The target is an ASCH domain-containing protein from Bacillota.

Target sequence: MKEQQMWREFISAHPEYQNKTYQAWSYGVEPDELARLTIENIKTATASAFEEYALENEALPEEGELNIILDANEEAVCITKTIKVTVIPFIEVSNEHAYKEGEGDRSLHYWRAVHKDFFNQSYTKKGLTFHEHIPVVCEEFEVIYK

Starting antibody Fv, numbered sequentially along each chain: VH: EVQLVQSGAEVKKPGASVKVSCKASGYDFTLRIVYWVRQAPGQGLEWIGEILPEEGDTNFNEKFKSRATLTVDTSTSTAYLELSSLRSEDTAVYYCARRGVDDYWGQGTLVTVSS VL: DIQMTQSPSSLSASVGDRVTITCKASQNVDFGVAWFQQKPGKAPKGLIYSARLLLSGVPSRFSGSGSGTDFTLTISSLQPEDFATYYCQQFLSDTWTFGQGTKVEIK

Here is the predicted structure of the unmutated complex.
């Protein structure tokens, strides 16, 4: 099913959303596994680097935004609604957020190791320097259609 | 409501030490860095260092590293700055702060060092 | 240490004016600049984090821009409560440094 078809089905079942917009995208790493974790309500949060939004001159995610999650074949898996957006330094990301990301053993230790490596690589490619005080955009979301 | 409440003003002689307290309330103290900054009379701001209460990890301005000690007491949600071997140029208002997208500062503690 | 140099050191302005304060780092600090407001006898108050992120509760007339070595704080329409001293601060390096301050006075 493509995202446009899922959207039509969704607004047919939920007409209150017919005038809303959405973004469609797949997870950058392990798109099938992270999509599965999302539809199973194991992954209910995600994190991104604020400075990458600044480099691209992009708006931050906002509460109430709708996203269609795609799998590795770009097929629609579910629709999520952003519930909460918080921007905090990397070092201050909580164990609760790490648990909600649903990755690995769901510990803060695992989350920090994986995300430190991930952000360091992406920053280096963009000519930026990773450090533990970079602002991280923490989003919480819920599945509203699948 | 987030609050940072600091200890009262101190008068010290050169060579003494001072210990400034910063009691936090309204948030999970263990999860947020406490920053320490000072301001000498008529001067700008100067960063002293920071401490993450969860693990006790510290980072210091090199200028203060040999004389400053940052500690926390998580049972009372209180951060401490101790500055030793005081000199007259250490006369300043000392601030604790919690930084991020929410910004909270203590009211400041005047430390006067005079002979 | 990375030096942060503000311009101007002081300025006089009227309510309603657009005010622009600049901050230059002695070397690249990426987006690692914060801006603070301080009124006499009061603790500083944060305005901007990472050059462009407006802090919670800060009026939208405040904005930040820049990256690398050149940074700007803008007040689009100065209000009576905005007469204060403004500081920039870099936090990319291990030793964080503040600019010398810019005093904004009523004309």
């Amino acid at each position: 099913m493509k995202e446009q078809q899922m959207w039509r089905e969704f607004i047919s079942a939920h007409p209150e959303y017919q005038n809303k917009t959405y973004q469609a995208w797949s997870y950058g790493v392990e798109p099938d596994e992270l999509a599965r974790l999302t539809i199973e309500n194991i992954k209910t949060a995600t994190a991104s680097a604020f400075e990458e939004y600044a480099l691209e001159n992009e708006a931050l995610p906002e509460e109430g935004e709708l996203n269609i999650i795609l799998d590795a074949n770009e097929e629609a898996v579910c629709i999520t609604k952003t519930i909460k957006v918080t921007v905090i330094p990397f070092i201050e990301v909580s164990n609760e957020h790490a648990y909600k990301e649903g990755e690995g053993d769901r510990s803060l230790h695992y989350w920090r190791a994986v995300h430190k490596d991930f952000f360091n690589q992406s920053y280096t490619k963009k000519g930026l320097t990773f450090h533990e005080h970079i602002p991280v955009v923490c989003e919480e979301f819920e599945v509203i259609y699948k | 409501e987030v609050q940072l409440v600091q200890s009262g003003a101190e008068v010290k002689k050169p060579g003494a030490s001072v210990k400034v307290s910063c009691k936090a309330s309204g948030y999970d103290f263990t999860l947020r860095i406490v920053y320490w900054v000072r301001q000498a009379p008529g001067q700008g701001l100067e960063w002293i260092g920071e401490i993450l209460p969860e693990e006790g990890d510290t980072n210091f301005n090199e200028k203060f590293k040999s004389r400053a000690t940052l500690t926390v007491d998580t049972s009372t949600s209180t951060a401490y700055l101790e500055l030793s071997s005081l000199r007259s140029e250490d006369t300043a208002v000392y601030y604790c702060a919690r930084r991020g997208v929410d910004d909270y500062w203590g009211q400041g503690t005047l430390v006067t060092v005079s002979s | 240490d990375i030096q942060m140099t503000q311009s101007p050191s002081s300025l006089s302005a009227s309510v309603g004016d657009r005010v622009t304060i600049t901050c230059k780092a002695s070397q690249n600090v990426d987006f690692g600049v914060a801006w603070f407001q301080q009124k006499p006898g009061k603790a500083p108050k944060g305005l901007i984090y990472s050059a462009r992120l407006l802090l919670s509760g800060v009026p939208s007339r405040f904005s930040g821009s820049g990256s690398g070595t050149d940074f700007t704080l803008t007040i689009s329409s100065l209000q009576p409560e905005d007469f204060a001293t403004y500081y920039c601060q870099q936090f990319l390096s291990d030793t964080w440094t503040f600019g010398q301050g810019t005093k904004v006075e009523i004309k």

Nothing here is measured at the bench: all structures and effects on binding are computed.

The first candidate combines heavy-chain E50D with light-chain D30Y and L92M. Heavy-chain Glu50 hydrogen-bonds to target His133. Light-chain Asp30 rests on target Leu128 and bonds to the Thr129 backbone, while light-chain Leu92 grazes target Thr129 and His131. The predicted binding verdict is much worse, and the starting design remains the parent. No reliable pose emerges, so contacts cannot explain the loss.

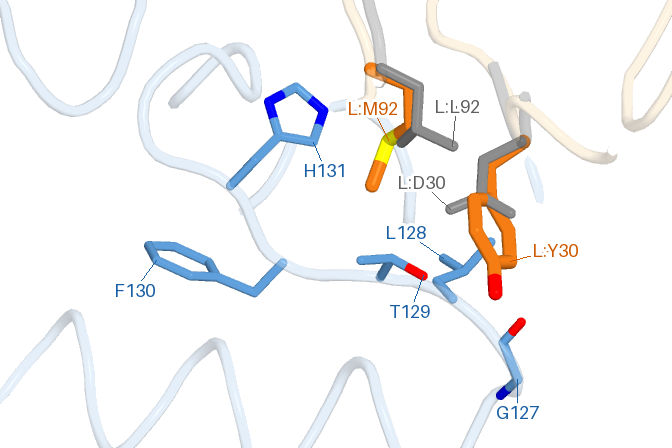
Light-chain D30Y and L92M overlaid on the parent's pose near target Leu128, Thr129 and His131, with old side chains gray, new ones orange and target residues blue. Dashes in these pictures mark polar contacts in a single prediction; some don't hold up in repeat predictions, and the text doesn't count them.

Light-chain F31E replaces a CDR-L1 ring lying against target Glu51, Ala54, Leu55 and Leu128. The mutation scores as inconsequential for predicted binding and is not kept. The pose shifts, leaving the glutamate brushing target Leu128, Thr129 and His131. Light-chain Asp30 loses its contacts, but new heavy-chain packing on target Phe50, Ile88 and Pro135 may compensate.

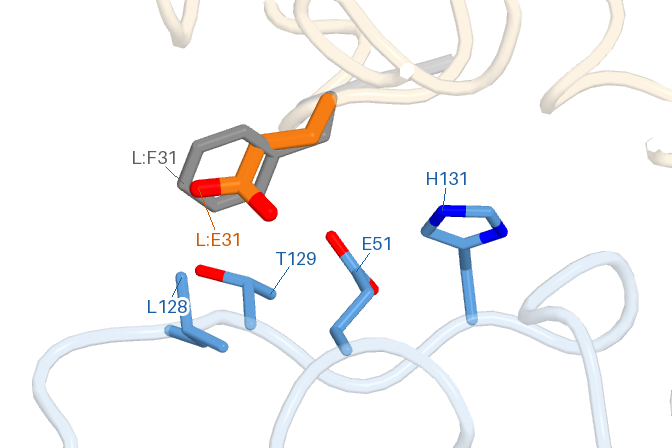
Light-chain F31E near target Glu51, Leu128, Thr129 and His131, with the parent overlaid on the new pose.

Heavy-chain L31V changes a residue at the fringe of target Glu92 and Ser94, while light-chain D30L and F31Y alter both neighbors of target Leu128. The modelled outcome is a large loss, and the parent stays. The complex cannot be placed with confidence, leaving the cause open.

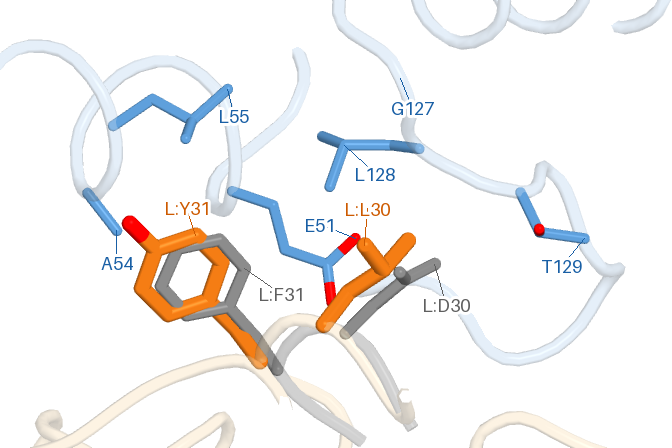
Light-chain F31Y and D30L overlaid on the parent's pose near target Glu51, Ala54, Leu55, Leu128 and Thr129.

Alone, light-chain F31Y adds a hydroxyl to the ring facing target Glu51, Ala54, Leu55 and Leu128. Think of it as a predicted downgrade, which is set aside. Tyrosine keeps Glu51 and Leu128 but loses Ala54 and Leu55, and light-chain Trp96 leaves target His133. Despite new hydrogen bonds elsewhere, the hydroxyl may suit this nonpolar patch poorly unless the pose shifts, as it does with glutamate.

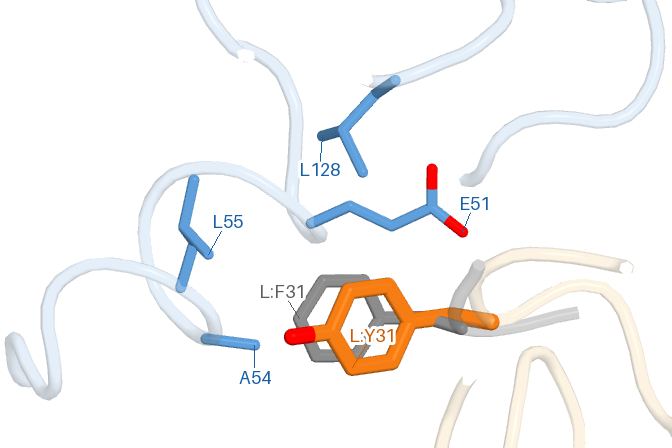
Light-chain F31Y beside target Glu51, Ala54, Leu55 and Leu128.

Light-chain L92F enlarges the CDR-L3 residue that only skims target Thr129 and His131. Predicted binding improves, and this candidate becomes the parent. Phenylalanine packs against both residues, probably because its broad ring fills space that leucine leaves open. Heavy-chain Leu31 also settles against target Ser94.

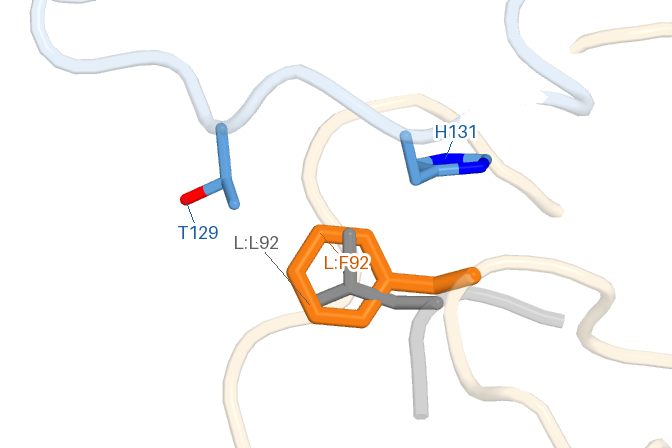
Light-chain L92F beside target Thr129 and His131.

Heavy-chain E55P replaces the CDR-H2 glutamate that forms a salt bridge with target Arg112. The model rates it inconsequential, so the glutamate stays. Proline makes no lasting contact, suggesting that the bridge contributes little, as is common when water competes for the charges.

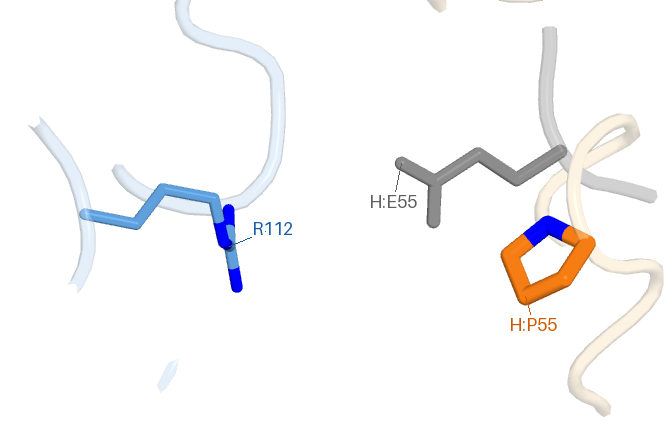
Heavy-chain E55P near target Arg112.

Heavy-chain R32E reverses the charge in a salt bridge with target Glu92. With it come light-chain F31R, at the ring contacting target Glu51, Ala54 and Leu55, and light-chain F92Y, beside target Thr129 and His131. The computed result is a large loss, and the candidate is dropped. There is no dependable pose. Repulsion from Glu92 is plausible, but untested on its own.

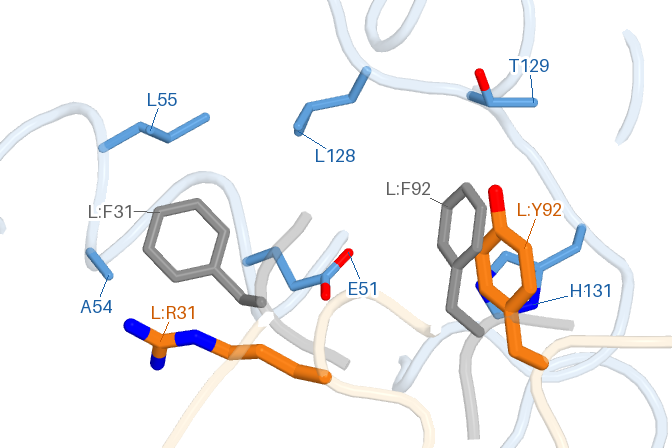
Light-chain F31R and F92Y near target Glu51, Ala54, Leu55, Thr129 and His131.

Light-chain L53I reshapes a CDR-L2 side chain touching target Phe50 and Val87. It reads as neutral for predicted binding, and leucine stays. Isoleucine holds Phe50 but loses Val87, so the latter contact appears dispensable here.

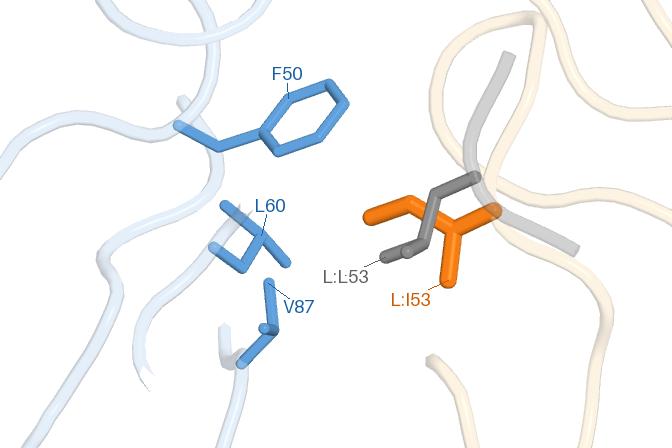
Light-chain L53I among target Phe50, Leu60 and Val87.

The next candidate joins heavy-chain I33A and E50D with light-chain R52K. Heavy-chain Ile33 packs against target Ile91, Glu92 and His133, and heavy-chain Glu50 bonds to His133. Light-chain Arg52 lies on target Phe50 and Ala54, bonding to the Ala54 backbone and Asn57. Predicted binding worsens, and the parent stands. Alanine keeps only a backbone bond to Glu92, aspartate loses His133, and lysine retains hydrogen bonds without the packing. These smaller side chains probably cover too little surface.

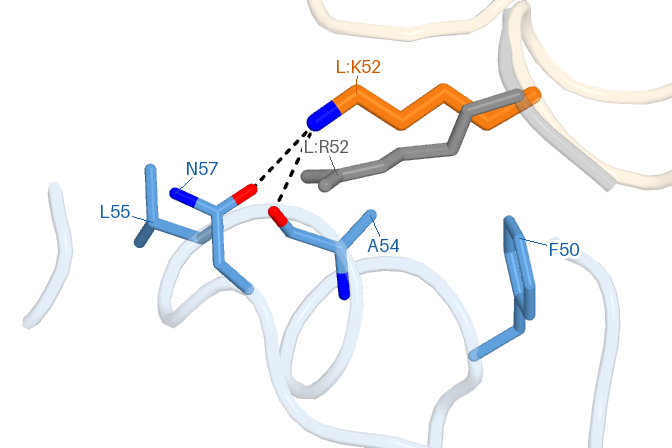
Light-chain R52K beside target Phe50, Ala54, Leu55 and Asn57.

Heavy-chain R99E changes a CDR-H3 residue just within reach of target Glu92. It accompanies light-chain D30E, at target Leu128 and Thr129, and light-chain L53A, at target Phe50 and Val87. The set scores as detrimental to predicted binding and is discarded. Heavy-chain Glu99 gains target Pro89 and His133 but sits near the like-charged Glu92. Light-chain Glu30 adds a bond to Thr129, while light-chain Ala53 loses Val87. Repulsion and weakened contacts elsewhere may outweigh the gains.

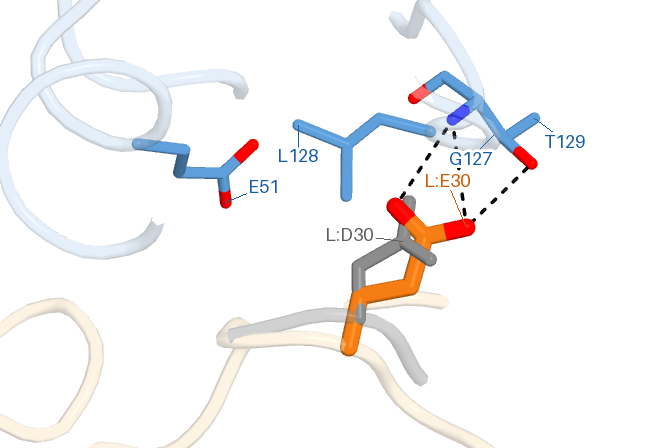
Light-chain D30E near target Glu51, Gly127, Leu128 and Thr129.

Heavy-chain L31D, at a residue touching target Ser94, comes with light-chain G32N and W96F. The light-chain glycine scarcely reaches target Glu51, and the tryptophan lies against target His133. The predicted outcome is an improvement, and all three mutations enter the parent. The Ser94 and His133 contacts persist, and light-chain Asn32 hydrogen-bonds to target Glu51 and His131, although light-chain Phe92 loses His131. The new bonds are a plausible source of the gain, but no mutation is isolated.

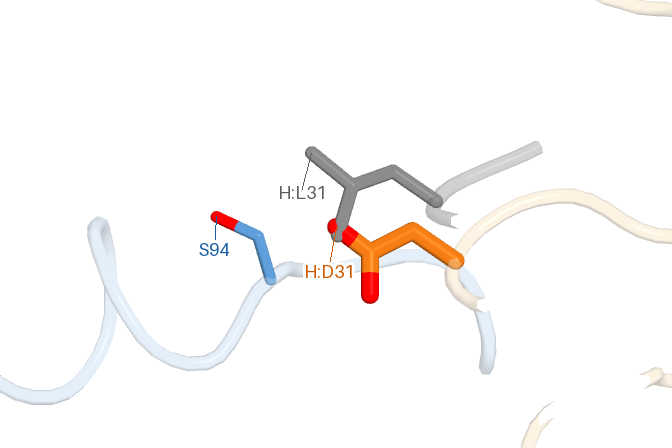
Heavy-chain L31D beside target Ser94.

Heavy-chain I33L and V101E are then combined with light-chain N32D. The old residues contact, respectively, target Ile91, Glu92 and His133; target Val87; and target Glu51 and His131. Think of this set as a predicted upgrade, and the new parent. Heavy-chain Leu33 keeps Ile91 and Glu92, while heavy-chain Glu101 packs against target Thr86 and bonds to the Val87 backbone. Light-chain Asp32 retains His131 but faces the like charge of Glu51. The bond to the target's strand may help offset that cost.

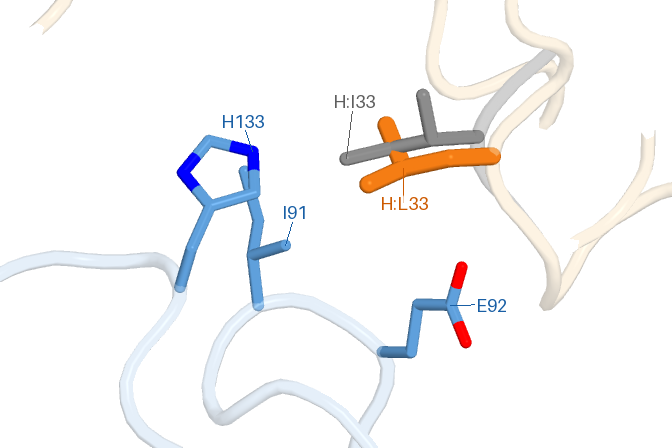
Heavy-chain I33L near target Ile91, Glu92 and His133.

Light-chain D32A, R52I and F96R replace, in turn, the partners of target His131, of target Phe50 and Ala54, and of target His133. The modelled binding verdict is worse, so none is kept. Alanine loses its hydrogen bond, and isoleucine packs without bonding to the Ala54 backbone. Heavy-chain Glu101 also loses its bond. New bonds from light-chain Arg96 to His133 and light-chain Phe92 to His131 apparently cannot make up the difference.

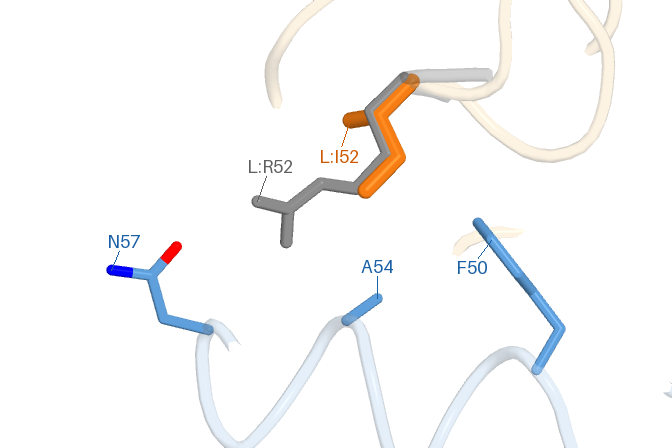
Light-chain R52I near target Phe50, Ala54 and Asn57.

Heavy-chain N59T alters a marginal contact with target His133, and heavy-chain E101W replaces the partner of target Thr86 and Val87. Light-chain Y49D removes a framework ring from target Val87 and Pro135. The prediction is detrimental, and the parent holds. Tryptophan packs against Thr86 and Val87 without the backbone bond, while threonine and aspartate make no stable contact. Losing both that bond and the ring's nonpolar packing probably matters.

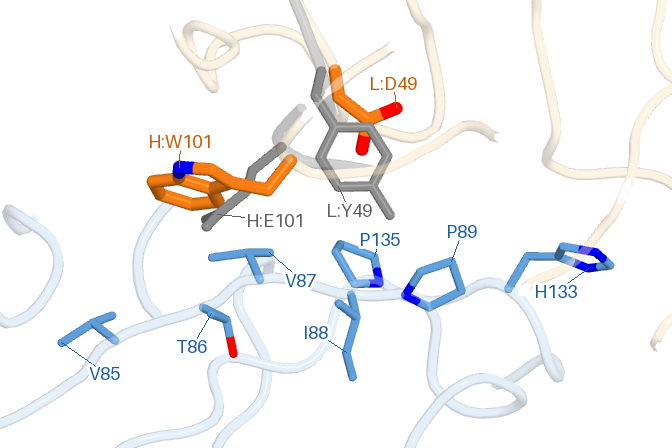
Heavy-chain E101W and light-chain Y49D near target Thr86, Val87 and Pro135.

Heavy-chain L33I restores isoleucine where leucine packs against target Ile91 and Glu92 and bonds to Glu92 through its backbone. No change in binding is predicted, and leucine stays. The contacts are identical, suggesting that the earlier gain comes from heavy-chain V101E, light-chain N32D or both.

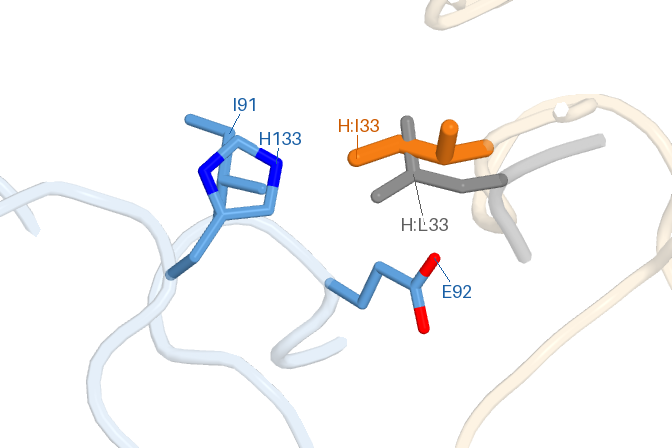
Heavy-chain L33I near target Ile91, Glu92 and His133.

The best design carries heavy-chain L31D, I33L and V101E with light-chain G32D, L92F and W96F. It has a confidently modelled interface and is predicted to bind far better than the start.

Final sequence: VH: EVQLVQSGAEVKKPGASVKVSCKASGYDFTDRLVYWVRQAPGQGLEWIGEILPEEGDTNFNEKFKSRATLTVDTSTSTAYLELSSLRSEDTAVYYCARRGEDDYWGQGTLVTVSS VL: DIQMTQSPSSLSASVGDRVTITCKASQNVDFDVAWFQQKPGKAPKGLIYSARLLLSGVPSRFSGSGSGTDFTLTISSLQPEDFATYYCQQFFSDTFTFGQGTKVEIK

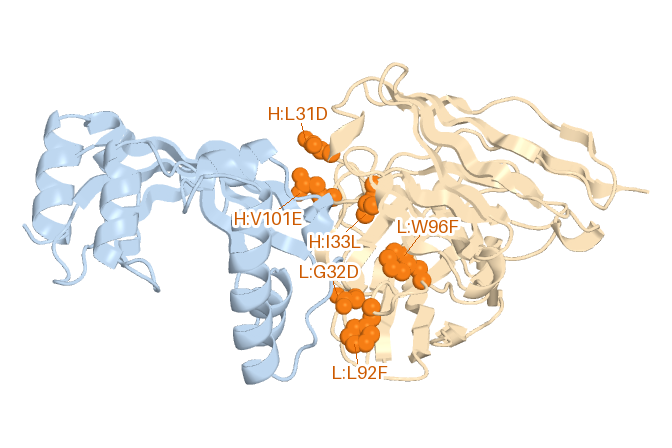
The final complex, with the target pale blue, the binder pale orange and side chains differing from the start as orange spheres.

The predictions favor nonpolar packing bordered by hydrogen bonds. The clearest preferences are in the light chain: phenylalanine over leucine at 92, near target Thr129, and over tyrosine at 31, against target Ala54 and Leu55, where glutamate is tolerated with a shifted pose. Leucine and isoleucine serve equally at light-chain 53, against target Phe50, and heavy-chain 33, against target Ile91. The salt bridge to target Arg112 appears optional.

Evidence from combined mutations is less certain. It favors hydrogen-bonding side chains at light-chain 32, for target His131, and heavy-chain 101, for the target Val87 backbone. It also supports keeping light-chain Asp30, Tyr49 and Arg52, an aromatic ring at light-chain 96, and heavy-chain Arg32 and Glu50. The changes to avoid, on these predictions, are arginine-to-glutamate swaps near target Glu92 and shrinking several well-packed side chains at once.